# Mutating a minibinder against a YlxR family protein

The target was a YlxR family protein from the Terrabacteria group.

Target sequence: MTRKKHKPQRTCIVCRETQDKRALIRVVRTPEGRIIIDPTGKANGRGAYLCHQQSCWQKGLQKKLLANALKITPSAEDVVALQEYLDTKLAEV

Starting binder sequence: PSKEEKFFLYLALVAREYLKTNDFDKAMNKVYDFYMSSGIPPDKYSSEELEKMFEERVEELANQ

In silico complex, binder last:
Amino acid sequence: MTRKKHKPQRTCIVCRETQDKRALIRVVRTPEGRIIIDPTGKANGRGAYLCHQQSCWQKGLQKKLLANALKITPSAEDVVALQEYLDTKLAEV
Amino acid sequence: PSKEEKFFLYLALVAREYLKTNDFDKAMNKVYDFYMSSGIPPDKYSSEELEKMFEERVEELANQ
Repeated sequence: MTRKKHKPQRTCIVCRETQDKRALIRVVRTPEGRIIIDPTGKANGRGAYLCHQQSCWQKGLQKKLLANALKITPSAEDVVALQEYLDTKLAEV
Repeated sequence: PSKEEKFFLYLALVAREYLKTNDFDKAMNKVYDFYMSSGIPPDKYSSEELEKMFEERVEELANQ
């Protein structure tokens, strides 16, 4: 197992920077077609990663980058929830 | 083959593709998509466990 190292990283869908998965926020399309924020990485479904920066989240929501990455158009309720996360959690950064 | 055996065979397929493309996010989303359609209960493996299983398969194939 020492012949080849494997260090998988994740890429922000907006700025395209590659970082350790713990440095990014995972957003998940659930099997039911909802979009949720998954800070623990345990939710199952197609995922997309975003930086903790408000600018990445704003662009991701405004330019449909998140919808394209998850292959679903977010519901109005899911957009509101994602926007609230941006406004409350990411404002501290 | 059982649902789980089919899933583990698919992990190997995606791992081989990943070793050629080096696109982890695309590969892992294929794994998630297949798992969700596999018939395996969706709460049996967490996303973290699925990623670990995939990464272990990648390491196994990289050392062949």

Nothing here was measured experimentally; all structures and binding effects were computational predictions.

1. Glu48Phe changed a residue in the binder's third helix that only grazed the target's Gly41 and Lys42. In this variant, the binder's predicted hold on the target was about unchanged. The new ring lay against target Lys42, but the binder shifted, gaining some contacts and losing others, which may have offset each other. The starting design remained the parent, the design on which further mutations were made.

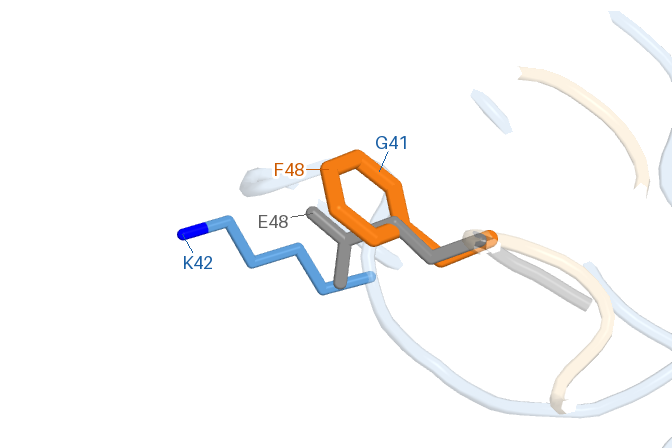
Glu48Phe near target Gly41 and Lys42, with the old binder laid onto the new pose, the old side chain gray, the new one orange and target residues blue. Only one of the repeated predictions is pictured each time, with dashes for its possible hydrogen bonds; the text counts only contacts that most of the models share.

2. Glu48Phe was next paired with Ala62Leu, farther along helix 3, where the alanine had no steady target contact. The variant's predicted binding was greatly improved. Phe48 again met target Lys42, Leu62 reached target Lys4, and the binder's Tyr18 and Phe24 engaged target His6. Comparison with variant 1 pointed to Leu62 as the decisive addition, at least alongside Phe48, perhaps because its longer nonpolar side chain helped secure the target's N-terminal segment. Both mutations were carried forward.

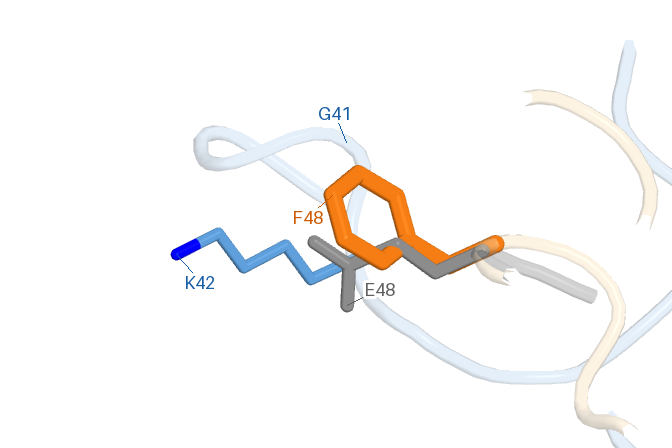
Glu48Phe in the double mutant, near target Gly41 and Lys42, with the old binder laid onto the new pose.

3. Pro42Tyr replaced a binder loop residue that had no lasting target contact in the parent. Under this mutation, predicted affinity went down. The tyrosine reached target Pro31, but the binder's nearby Ser46 and Ser47 lost their packing with target Asn44 and Gly45. Proline restricts the backbone and may have kept this loop in a useful shape.

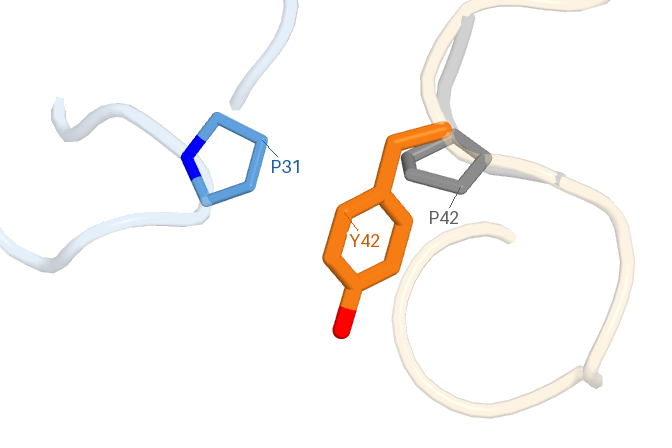
Pro42Tyr near target Pro31, with the old binder laid onto the new pose.

4. Asp25Val altered a helix 2 residue with no steady contact in the parent, although it had hydrogen-bonded to the backbone of target Thr11 in the starting design. Following this mutation, the binder was predicted to bind more weakly. Valine rested against target Tyr49, while binder Asn29 lost its hydrogen bond to target Arg46. A small polar, acidic residue probably suited this basic target better.

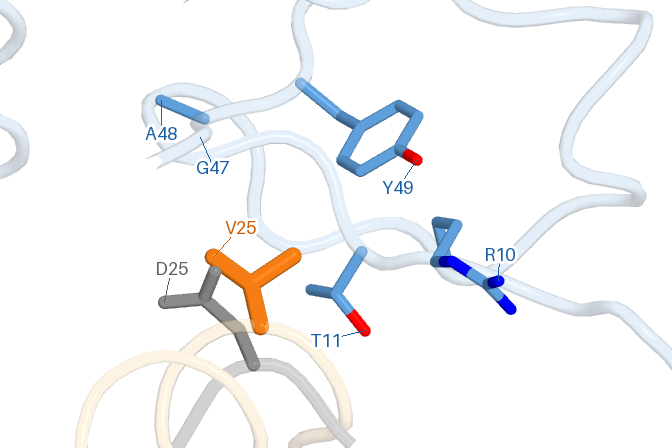
Asp25Val among target Arg10, Thr11, Gly47, Ala48 and Tyr49.

5. Met36His, also in helix 2, replaced a side chain that made no consistent contact with the target. In the model, it appeared to leave the binder worse at binding. Histidine found no partner either, and packing was lost between binder Tyr32 and target Gly45, and between binder Asn63 and target Arg3. The effect was presumably indirect, possibly reflecting histidine's lower preference for helices.

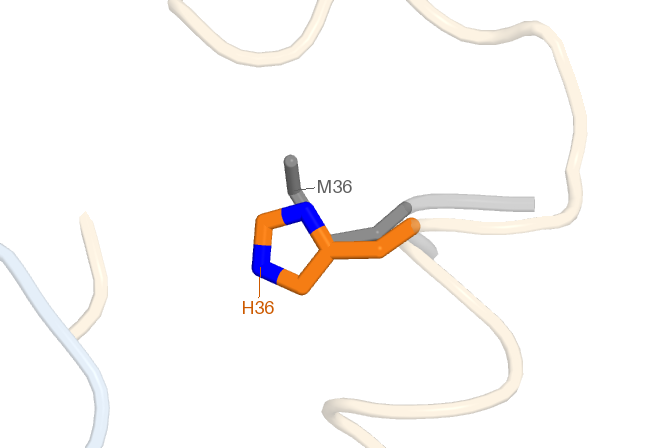
Met36His, with no target residue close enough to be drawn.

6. Glu55Ile removed a helix 3 glutamate that lay against target His6 and formed a salt bridge with target Arg10. In this variant, the binder's predicted hold was much stronger. Isoleucine settled against target Pro8, and binder Phe24 moved its contact from His6 to that same proline. A close nonpolar fit around the proline ring seemed to be worth more than the salt bridge. This variant became the parent.

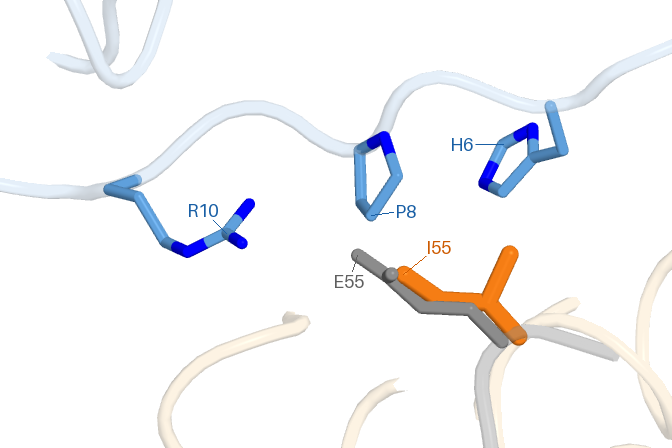
Glu55Ile beside target His6, Pro8 and Arg10.

7. Ile55Leu exchanged the isoleucine touching target Pro8 for its isomer. Predicted binding was impaired. Leucine still touched Pro8, and the contacts did not explain the difference. Since the two side chains are similarly hydrophobic, shape was the likely cause: isoleucine branches closer to the backbone and may have filled the space more snugly.

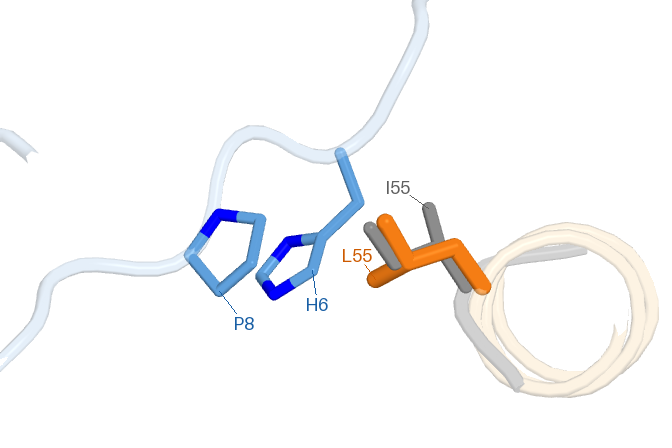
Ile55Leu beside target His6 and Pro8.

8. Phe24Met and Phe48Tyr changed a helix 2 ring lying against target Pro8 and Arg10, and the helix 3 ring against target Lys42. Under this pair, computed affinity went down. Both replacements kept those partners, although binder Glu59 lost its packing with target His6. Methionine's flexibility or tyrosine's added hydroxyl could have been responsible, but the two were not tested separately.

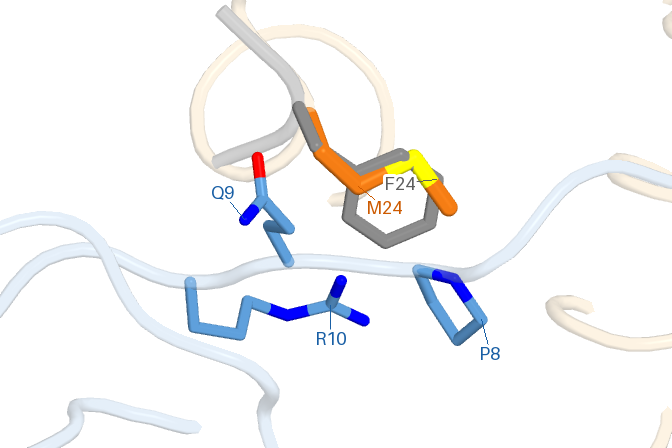
Phe24Met beside target Pro8, Gln9 and Arg10.

9. Asp33Tyr and Ile55Trp replaced a helix 2 aspartate salt-bridged to target Arg46 and Lys71, and the isoleucine against target Pro8. Following these mutations, the binder was predicted to bind far more weakly. It could not be placed reliably on the target, so no new contacts could be assigned. Lost charge pairing, crowding by the bulky tryptophan, or both were plausible causes.

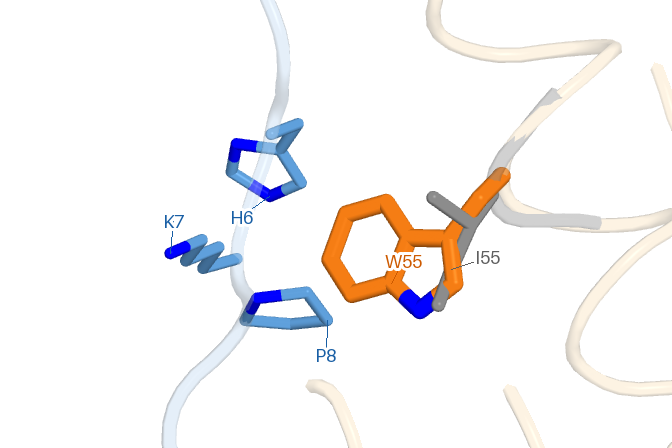
Ile55Trp near target His6, Lys7 and Pro8, with the variant laid onto the parent's pose.

10. Phe48Leu put a smaller, aliphatic side chain in place of the ring against target Lys42. In the model, this appeared to make the binder worse at binding. Leucine only brushed target Gly41 and Lys42, and the neighboring binder residues Ser46 and Ser47 lost contacts with target Asn44 and Ala43, respectively. The ring's broad face probably supported the lysine's hydrocarbon chain better.

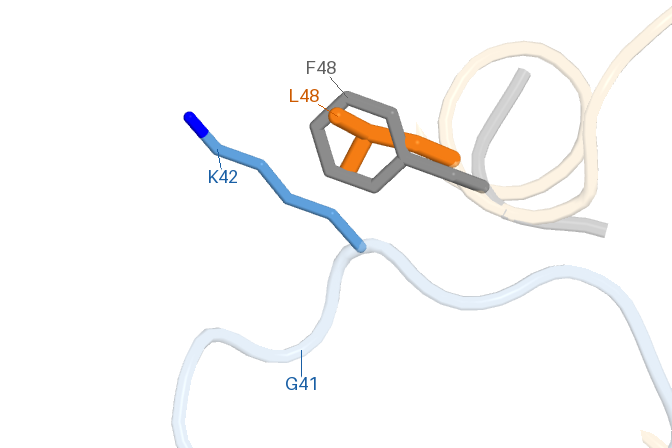
Phe48Leu near target Gly41 and Lys42.

11. Asn29Leu removed a helix 2 amide that hydrogen-bonded to target Arg46. The binder's predicted hold on the target was weaker. Leucine lay against the arginine, but its side chain could not accept a hydrogen bond, and binder Ser47 also lost hydrogen bonds to target Ala43 and Asn44. With size roughly preserved, the result suggested that polarity mattered here.

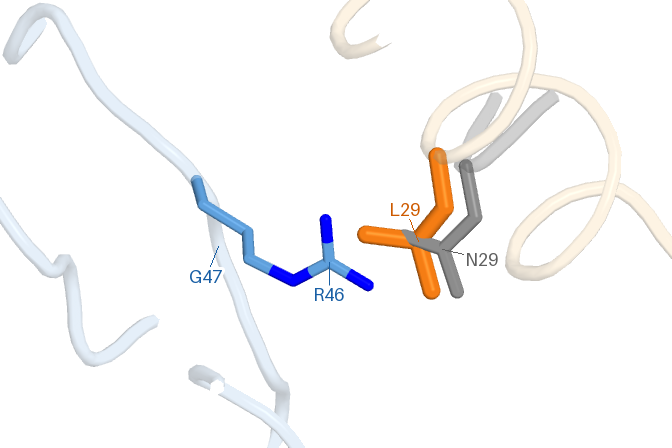
Asn29Leu beside target Arg46 and Gly47.

12. Phe24Ile replaced the helix 2 ring that touched target Pro8 and Arg10. Predicted binding was severely impaired. Isoleucine retained both partners, so the local contacts alone did not explain the drop, though the binder's Ser46 and Ser47 lost contacts elsewhere. A flat aromatic ring can lie against proline and arginine in a way that a branched side chain may have failed to reproduce.

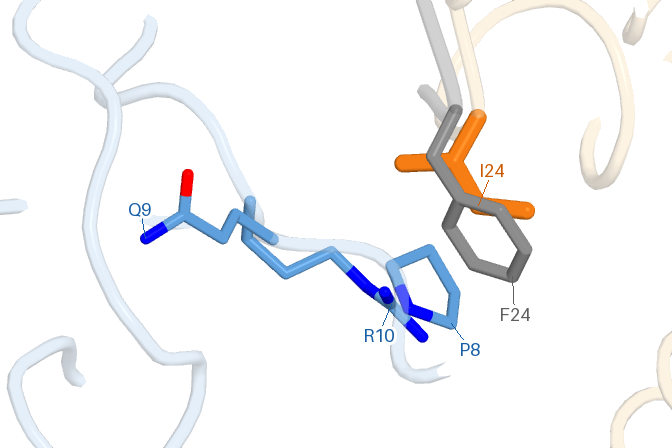
Phe24Ile beside target Pro8, Gln9 and Arg10.

13. Glu60Tyr changed a helix 3 residue that only skimmed target Arg3. Under this mutation, predicted affinity held about steady. Tyrosine made no lasting target contact, suggesting that the position lay too far outside the interface for its charge or size to matter much. The mutation was not kept.

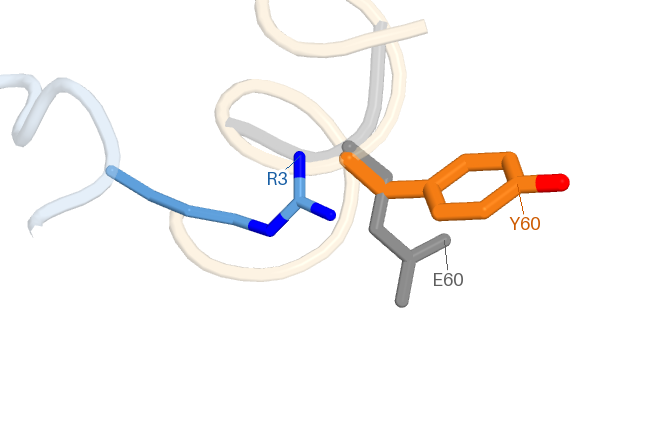
Glu60Tyr near target Arg3.

14. Tyr32Arg replaced a helix 2 ring resting against target Gly45 and Arg46. Following this mutation, the binder was expected to bind much more weakly. The arginine still touched Gly45, but it lost the Arg46 contact and brought its positive charge close to target Arg26. Repulsion probably compounded the loss of aromatic packing.

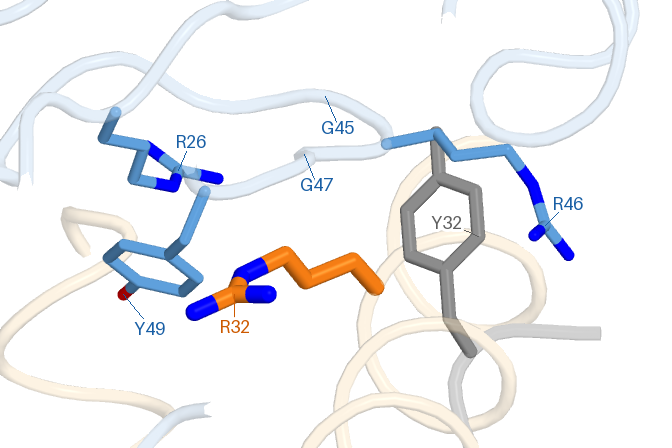
Tyr32Arg among target Arg26, Gly45, Arg46, Gly47 and Tyr49.

15. Phe48Ile put a beta-branched residue in place of the ring against target Lys42. In the model, the binder appeared worse at binding its target. Isoleucine kept the lysine contact, yet the binder's Ser46 and Ser47 lost the same contacts as with leucine. Hydrophobicity alone seemed insufficient to seat this end of helix 3.

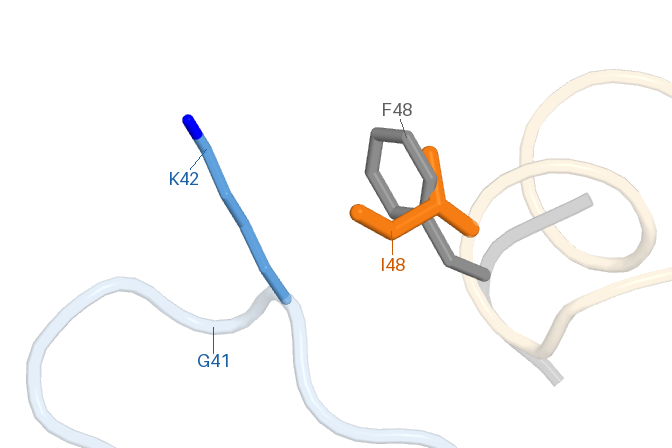
Phe48Ile near target Gly41 and Lys42.

16. Ile55Met and Glu59Asn both fell in helix 3. The isoleucine touched target Pro8, while the glutamate lay along target Lys5 and His6, forming a salt bridge with the former and a hydrogen bond to the latter's backbone. In this variant, the predicted hold was weaker. Methionine touched His6 and Pro8, and asparagine retained only the backbone hydrogen bond. The lost salt bridge or a looser fit at position 55 could each have contributed.

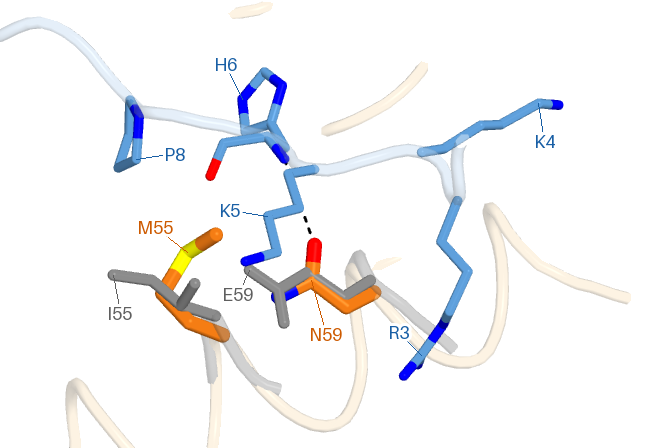
Ile55Met and Glu59Asn beside target Arg3, Lys4, Lys5, His6 and Pro8.

17. Phe48Val and Glu51Tyr replaced the ring against target Lys42 and a helix 3 glutamate salt-bridged to target Arg10. Computed binding was greatly impaired. Valine still touched Lys42, while tyrosine met target Pro8 and the salt bridge disappeared. Both the smaller surface at position 48 and the missing charge at 51 were plausible costs, and their shares could not be separated.

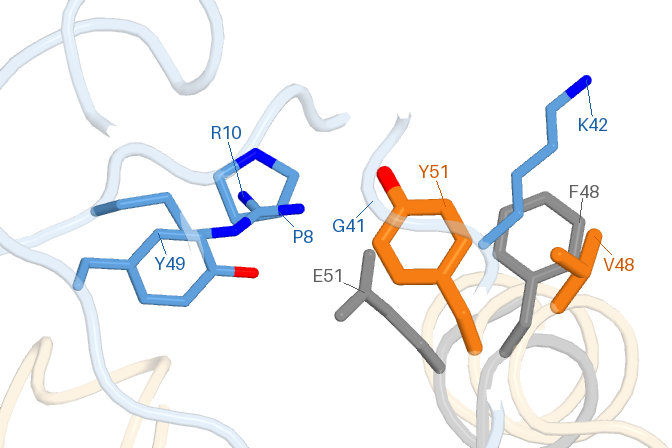
Phe48Val and Glu51Tyr with target Pro8, Arg10, Gly41, Lys42 and Tyr49.

18. Phe48Glu returned the residue against target Lys42 to its starting identity. Under this mutation, predicted affinity went down sharply. Glutamate lay against the lysine without forming a salt bridge, and the binder's Ser46 and Ser47 lost contacts with target Asn44. Phenylalanine had made little difference in variant 1, so its value apparently depended on the background, which now included Leu62 and Ile55.

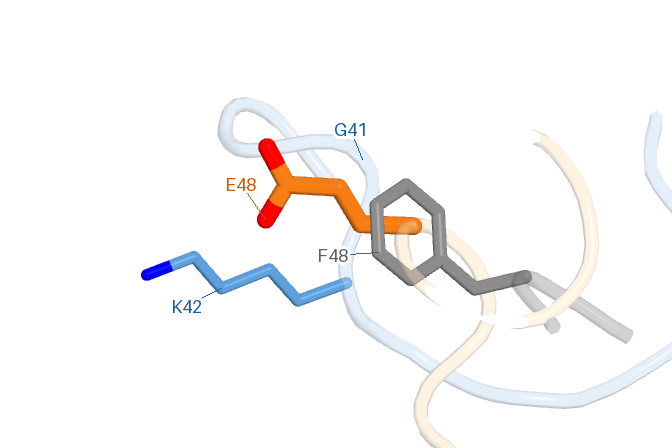
Phe48Glu near target Gly41 and Lys42.

19. Asp33Glu and Glu59Gly lengthened the acid paired with target Arg46 and Lys71, and removed the side chain engaging target Lys5 and His6. Following these mutations, the binder was predicted to bind more weakly. Glu33 kept its bridge to Arg46 and exchanged Lys71 for target Arg29, whereas Gly59 made no steady contact. The lost contacts and glycine's tendency to loosen helices offered a likely explanation, although a cost from Asp33Glu could not be excluded.

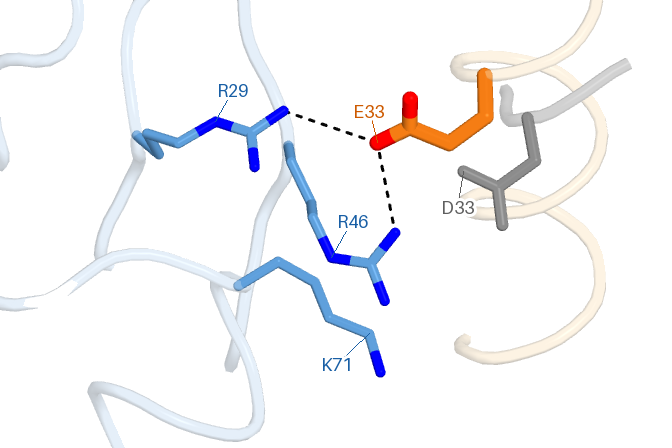
Asp33Glu beside target Arg29, Arg46 and Lys71.

The best design overall was variant 6, carrying Glu48Phe, Glu55Ile and Ala62Leu. It was predicted to bind far better than the starting design, and its interface was modelled with confidence.

Final binder sequence: PSKEEKFFLYLALVAREYLKTNDFDKAMNKVYDFYMSSGIPPDKYSSFELEKMFIERVEELLNQ

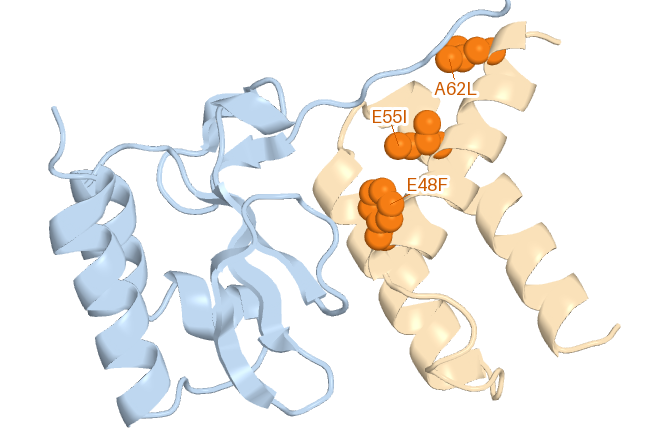
The whole final complex, with the target pale blue, the binder pale orange and the side chains that differ from the start shown as orange spheres.

The predictions favored a binder that met the target's N-terminal segment with well-fitted nonpolar side chains. Binder position 24 did best with an aromatic ring against target Pro8 and Arg10, and position 55 with isoleucine against Pro8. Leucine was preferred to alanine at 62, and in the final model it joined the binder's Tyr18 and Val58 around target His6. Along the target's stretch from Lys42 to Arg46, the predictions favored aromatic rings at binder positions 48 and 32, while the binder's Ser46 and Ser47 supplied contacts that many poorer variants lost.

The favored polar residues complemented the target's positive charge. Binder Asp33 paired with target Arg46 and Lys71, binder Glu51 with target Arg10, and binder Glu59 with target Lys5, although these acids were only ever changed in double mutants. Single mutations supported keeping the binder's Asp25 and Asn29, which hydrogen-bonded to target Thr11 and Arg46 in the final model, as well as its Met36 and Pro42, whose roles seemed indirect. Binder position 60 tolerated tyrosine.

The predictions argued against a positive charge at binder position 32, nonpolar replacements at 25 and 29, and giving up the ring at 24 or 48. Even leucine in place of isoleucine at 55 was disfavored, suggesting that this target selected for side-chain shape as well as chemistry.